# Mutating a minibinder against a Planctomycetota acyl-CoA thioesterase

The target is an acyl-CoA thioesterase from Planctomycetota.

Target sequence: MTKTYRTSRIVQWYDTDAAGIAHFTAVFRWMEEVEHEFLRSLGMSVSATDSDGQISFPRVSVGSDYHSPVKFEDVIEIALSIHRLGEKSISFEYAVTAGARDVATIRATTVCCRIPPCGVPNAIPIPAHMRQKLREYLTDDATIPDVAADAQSRP

Starting binder: GDEDEKNVDQFMDFLEAVFEAMEEIEGVDYEAVAAQAIASTPFLQRILKTDPKAAKLFAKKLKKLFKKFGKKGGKPSKNRFFIFFFGFFS

The structures and binding effects below may be plausible, but all are computed rather than measured.

## Candidate 1: E24D, I25T, F84K

All three mutations are in binder loops. E24 hydrogen-bonds to the target's H83 and S91 and rests against its R84, I25 grazes target S61, and F84 packs against target V60.

Evaluated together, these mutations are predicted to hurt binding, so the starting binder remains the working design. No reliable pose emerges. Aspartate may be too short for the glutamate's hydrogen bonds, and lysine is a poor partner for a valine, but the effects cannot be separated.

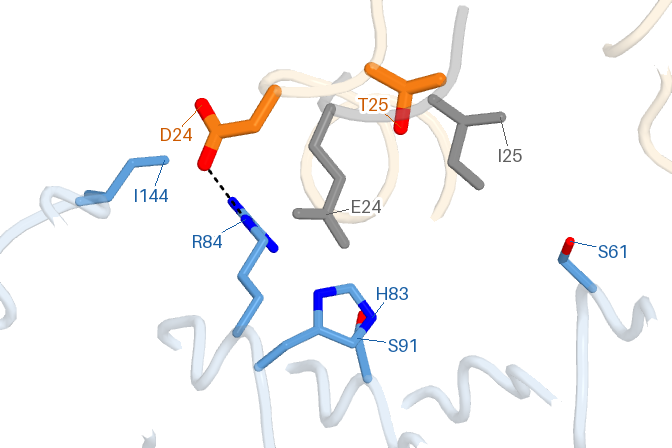
E24D and I25T near target S61, H83, R84 and S91, with old side chains in gray, new ones in orange and target residues in blue. Only one of the repeated predictions is pictured each time, with dashes for its possible hydrogen bonds; the discussion ignores those that don't recur across predictions.

## Candidate 2: E23Y, E24L, F82A

E23, on the binder's first helix, forms a salt bridge with target R84, next to E24 and its hydrogen bonds. F82, on the binder's strand, brushes target S61 and V62.

With these mutations, the predicted association seems to deteriorate sharply, and they are dropped. The binder cannot be placed with confidence. Removing both acids beside the target's arginine could be responsible, as could the loss of the F82 ring.

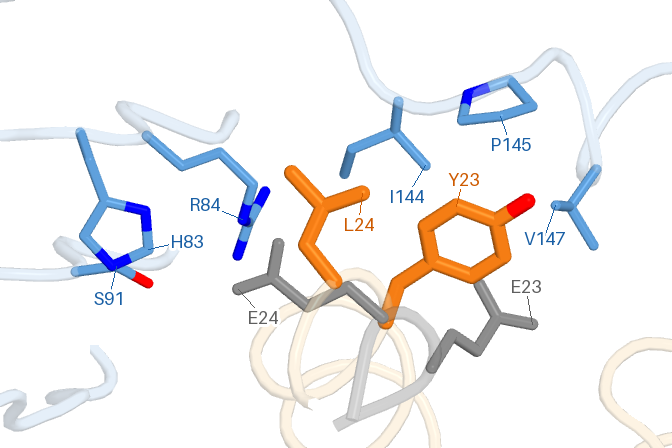
E23Y and E24L near target H83, R84 and S91.

## Candidate 3: D13N

D13 sits on the binder's first helix and makes only slight contact with target A123.

The D13N variant's predicted binding is stronger than that of the working design, which it replaces. N13 hydrogen-bonds to the target's K88 and N122 and to the backbone of its A123. Elsewhere, binder F89 now packs against target I115. Asparagine is about the size of aspartate but can donate hydrogen bonds as well as accept them, which probably suits this mix of polar partners.

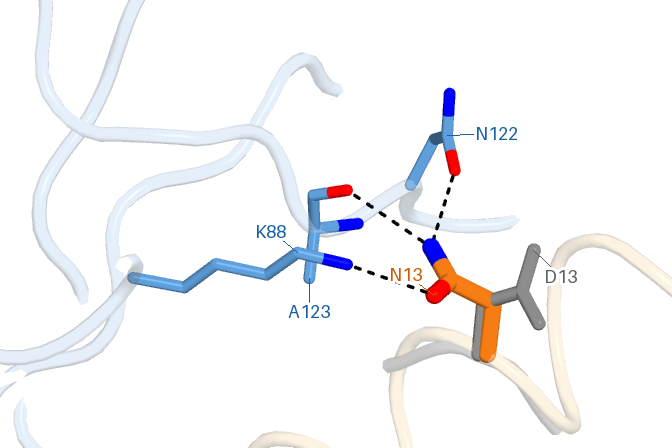
D13N with target K88, N122 and A123.

## Candidate 4: Q10E, M22I, F85E

On the binder's first helix, Q10 lies against target V120 and N122 and hydrogen-bonds to the V120 backbone, while M22 packs against target V60. The loop residue F85 skims target R59 and V60.

Predicted binding goes up, and all three mutations join the working design. E10 keeps only the N122 contact and I22 pulls back, but E85 forms a salt bridge and a backbone hydrogen bond with target R59, despite the like charge of target E32 nearby. Binder F14 gains contact with target V111, and binder R80 and F81 gain hydrogen bonds to target T109 and S61 respectively, while binder E24 loses its bond to target S91. The salt bridge is an appealing explanation, though F85E is never tested alone.

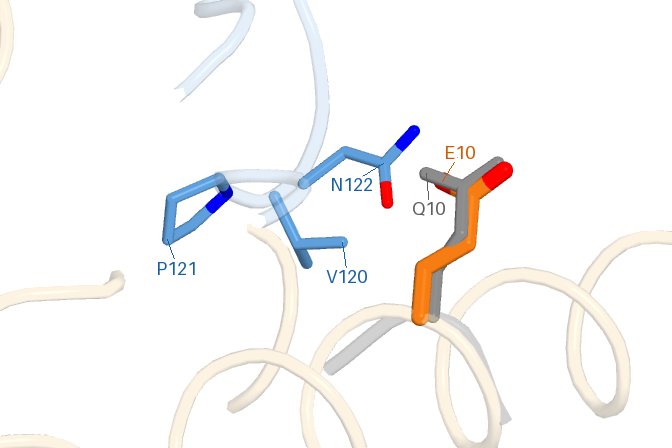
Q10E with target V120, P121 and N122.

## Candidate 5: N79D, R80G, F89Y

Binder N79 hydrogen-bonds to target D65 and, backbone to backbone, to target S64. R80, on the binder's strand, hydrogen-bonds to target S61 and T109 and lies against target R107. The loop residue F89 now only grazes target V46 and Q54.

In the prediction, this set hurts binding and is not kept. D79 merely brushes target R107, G80 has no stable contact, and Y89 skims target F57. Binder F81 also loses its backbone bond to target S61. A flexible glycine may loosen the strand, and aspartate is an unlikely partner for the target's acidic D65.

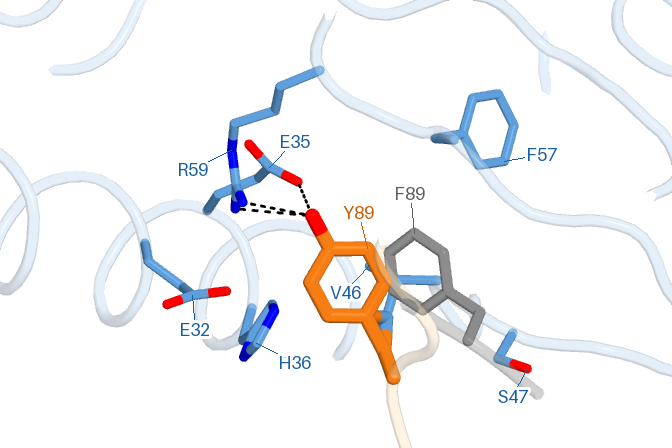
F89Y with target residues including V46, F57 and R59.

## Candidate 6: N7Q

N7, early in the binder's first helix, packs against target V120.

With N7Q, the modelled association seems to hold, and the working design keeps N7. Glutamine preserves the packing and adds a hydrogen bond to the V120 backbone. An exposed bond like this may gain little over bonding to water.

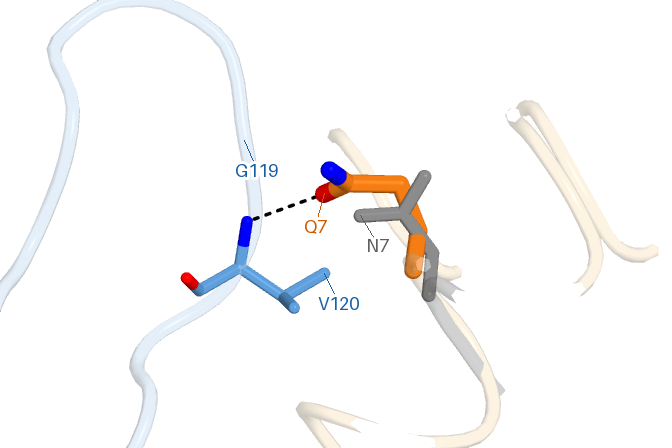
N7Q with target G119 and V120.

## Candidate 7: F14L, F81T, F89M

From the binder's first helix, F14 packs against target V111, C113 and P121. Binder F81 packs against target V62, and its backbone hydrogen-bonds to target S61 and V62. F89 has only its glancing contacts.

This variant's computed binding is weaker than that of the working design, so it is set aside. L14 hardly reaches target C113 and P121, T81 retains just the backbone bond to V62, and M89 touches nothing consistently. Binder F11 and T41 also slip off target V120. The smaller side chains at 14 and 81 probably leave hydrophobic surface uncovered, although neither is tested separately.

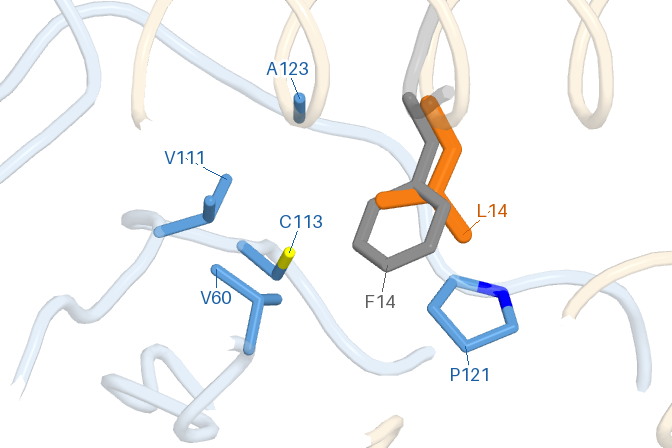
F14L with target V60, V111, C113, P121 and A123.

## Candidate 8: A21W

A21, on the binder's first helix, lightly touches the target's R84, S89, S91, T109 and V111.

Predicted binding drops steeply with A21W, and alanine stays. No dependable pose is found. Light contact does not imply spare room: an alanine with so many neighbours probably faces the target sheet too closely for an indole ring to fit.

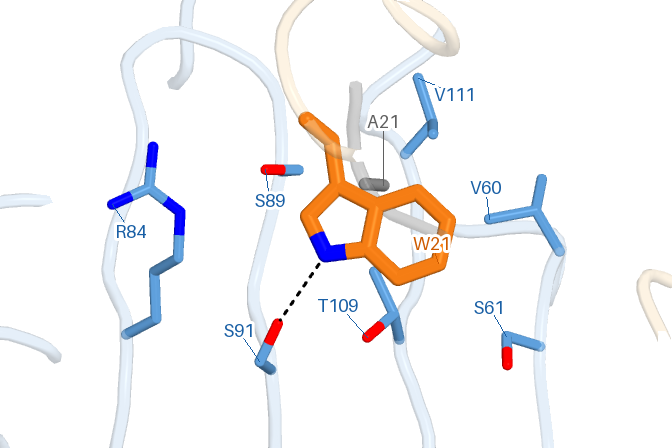
A21W with target residues including R84, S89, S91, T109 and V111.

## Candidate 9: A17L, R80K, S90D

Binder A17, a helical turn before A21, packs against target K88. R80 has its hydrogen bonds to target S61 and T109, and the terminal S90 has no lasting contact.

Evaluated as a group, these mutations badly hurt predicted binding and are discarded. The pose is too uncertain to read contacts from. Leucine may crowd the helix face, and lysine keeps arginine's charge without its broad, hydrogen-bonding guanidinium group. Either could matter.

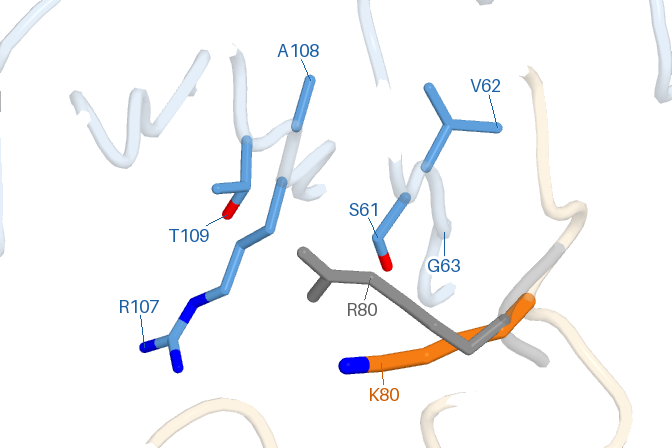
R80K with target residues including S61, R107 and T109.

## Candidate 10: A21N, I22F, R80Q

Binder A21 sits close to the target sheet, I22 grazes target V60 and S61, and R80 bonds to target S61 and T109.

With this trio, the predicted association seems to deteriorate severely, leaving the working design unchanged. Again there is no trustworthy pose. Crowding at 21 would agree with the A21W result. Every replacement of R80 so far also accompanies a loss, but always alongside other mutations.

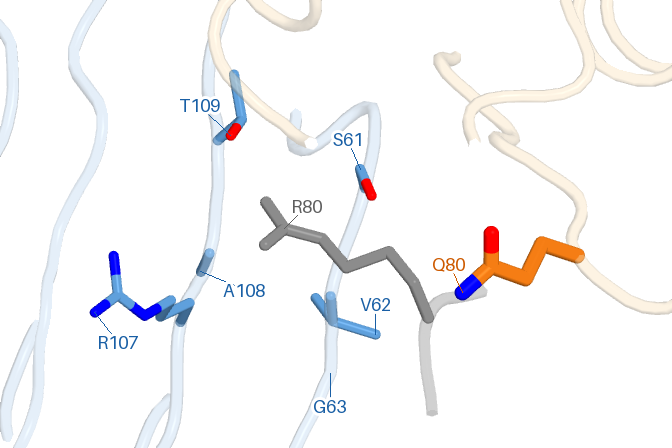
R80Q, with the variant laid onto the earlier design's pose, near target S61, R107 and T109.

## Candidate 11: V18T, F43Q, G87D

V18, on the binder's first helix, packs against target V60. F43, on the third helix, lies against target C118 and G119, and the loop residue G87 brushes target I115.

This variant's predicted binding is stronger than that of the working design, and all three mutations are carried forward. T18 still packs against V60, Q43 extends its contacts to target V120, and D87 remains marginal. Binder F14 now reaches V60 too, and binder F86 packs against target P58 and I115, while binder E20 loses a backbone bond to target R84. The benefit may come from these phenylalanines seating better, but no single mutation can be credited.

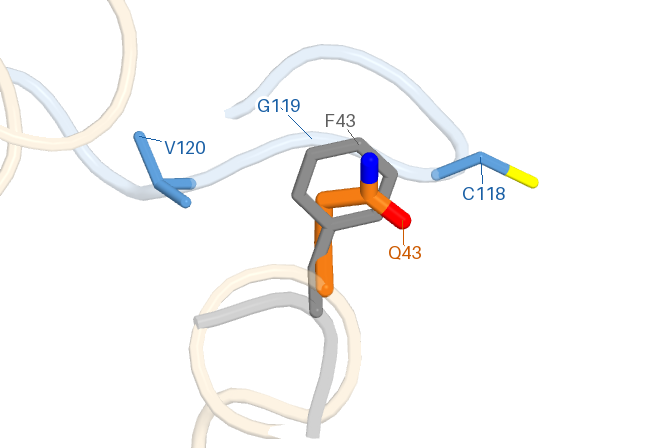
F43Q with target C118, G119 and V120.

## Candidate 12: L44K, D87L, F88T

L44, on the binder's third helix, skims target V120. In the binder's final loop, D87 grazes target I115 and F88 packs against it.

Predicted binding goes down, and the mutations are left behind. None of the new residues holds a contact. Binder Q43 lets go of target C118 and G119, and binder F11 of target P121, despite hydrogen bonds gained elsewhere. Hydrophobic cover over this target loop seems to be worth more than those bonds.

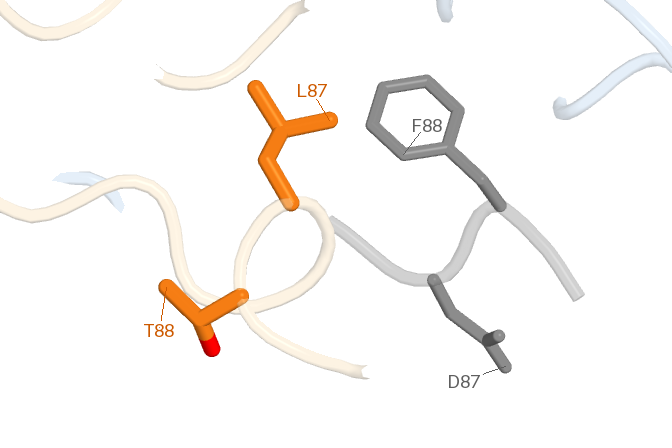
D87L and F88T, with the old binder laid onto the new pose and no target residue close enough to draw.

## Candidate 13: E16D, E23K, F89S

In the working design, none of these binder residues has a persistent target contact, including E23, which began with a salt bridge.

The set neither helps nor hurts predicted binding and is not adopted. D16 and K23 stay clear of the target, and S89 just brushes target P117. Binder R80 gains a bond to the backbone of target R107, while binder E24 loses its bond to target H83. Positions away from the interface apparently tolerate even a charge reversal.

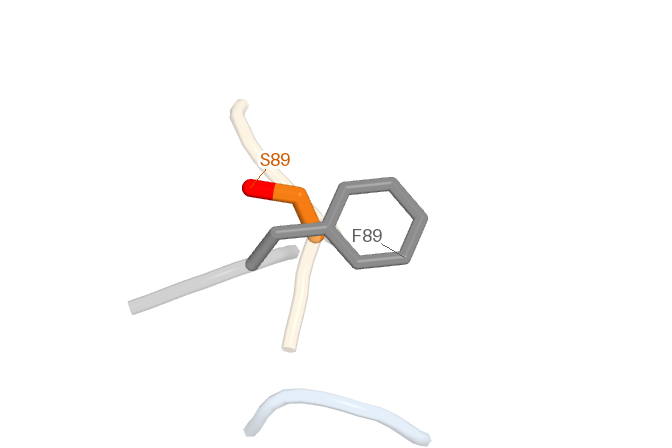
F89S, with no target residue close enough to draw.

## Candidate 14: N7Q

This mutation returns on the updated working design, where binder N7 still packs against target V120.

The modelled association again seems to hold, so N7 stays. Q7 packs against V120, this time without the hydrogen bond. Either amide appears adequate here.

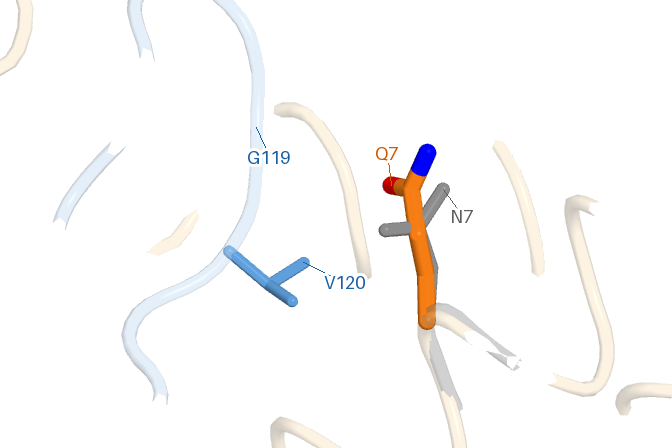
N7Q beside target G119 and V120.

## Candidate 15: N13S, E20F, E24F

Binder N13 hydrogen-bonds to target K88, N122 and A123. E20, farther along the helix, grazes target R84, and E24 hydrogen-bonds to target H83.

This variant's computed binding is weaker than that of the working design, and it is not retained. S13 keeps only faint contact with the asparagine's partners. F20 rests against target D150, and F24 against target H83 and R84. Serine is probably too short for the hydrogen bonds, and aromatic rings on this polar surface seem not to compensate.

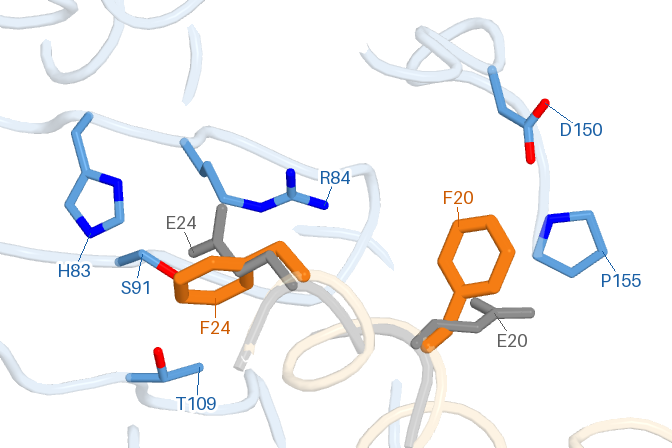
E20F and E24F with target residues including H83, R84 and D150.

## Candidate 16: E20A, E85P, F86W

Binder E20 brushes target R84. E85 has its salt bridge and backbone bond with target R59, and F86 packs against target P58, I115 and P121.

Predicted binding falls, so the working design stands. The A20 backbone bonds to R84, but P85 and W86 have no stable contacts, and binder F81 loses its bond to target S61. Proline has neither a charge nor a backbone NH, and tryptophan may be too large for the phenylalanine's site. Either might dislodge the loop.

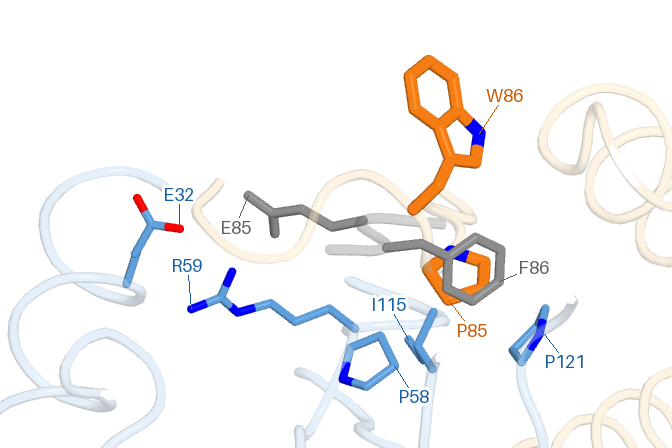
E85P and F86W with target E32, P58, R59, I115 and P121.

## Candidate 17: E16D

E16, on the binder's first helix, makes no consistent contact with the target.

Evaluated alone, E16D neither helps nor hurts predicted binding, and E16 is kept. D16 is equally detached, so shortening this side chain presumably changes nothing at the interface.

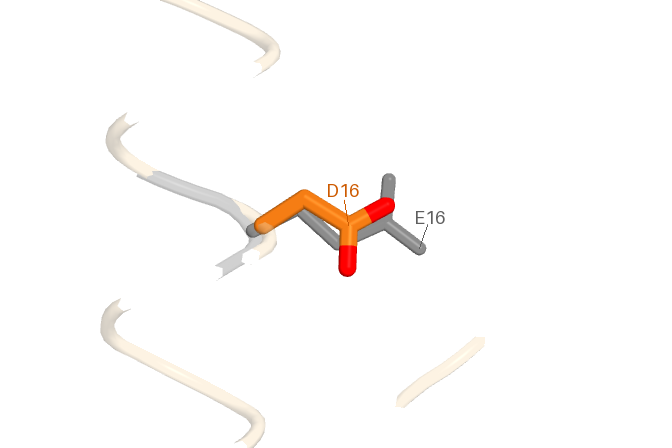
E16D, with no target residue near enough to show.

## Candidate 18: T18I

Binder T18 packs against target V60.

With T18I, the predicted association seems to deteriorate, and threonine stays. I18 still contacts V60, but binder F14 no longer does. Binder F11 also loses target P121, and binder F88 loses target I115. Valine and threonine are both smaller than isoleucine, so its extra bulk may push neighbouring side chains off the target.

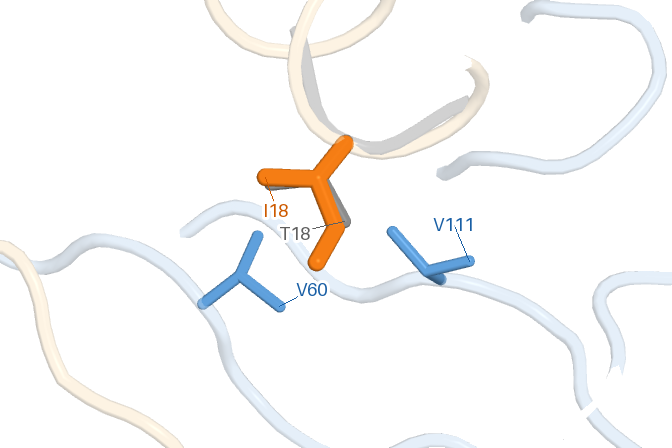
T18I with target V60 and V111.

## What the target wants from a binder

The best design is candidate 11, which carries Q10E, D13N, V18T, M22I, F43Q, F85E and G87D. Its predicted binding is far better than the starting binder's, and its interface is modelled with confidence.

Final binder: GDEDEKNVDEFMNFLEATFEAIEEIEGVDYEAVAAQAIASTPQLQRILKTDPKAAKLFAKKLKKLFKKFGKKGGKPSKNRFFIFEFDFFS

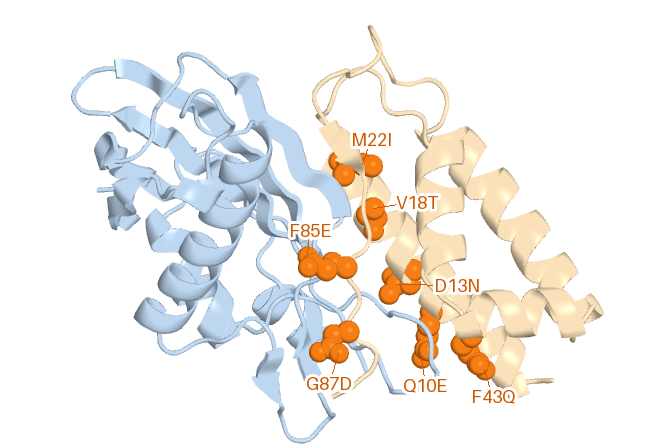
The whole final complex, with the target in pale blue, the binder in pale orange and side chains that differ from the start as orange spheres.

The predictions favor hydrophobic cover over two target regions. Binder F11, F14, F86 and F88 cover the stretch from target V111 to P121, while binder F81, I83 and F84 lie on target V60 and V62, with backbone hydrogen bonds running alongside.

Around this packing, they favor well-matched polar residues. The clearest case is asparagine at binder position 13, facing target K88, N122 and A123. Evidence from combined mutations also supports the binder's E85 against target R59, N79 against target D65 and R80 against target S61.

Where the first helix meets the target, the predictions favor small side chains: alanine at binder position 21, threonine over isoleucine at 18, and probably alanine at 17. Positions 7 and 16 accept conservative changes, and 23 and 89 appear tolerant in the final design. The things to avoid are added bulk on that close helix face and, less certainly, shrinking the interface phenylalanines or putting glycine or proline into the binder segment that pairs with the target's strand.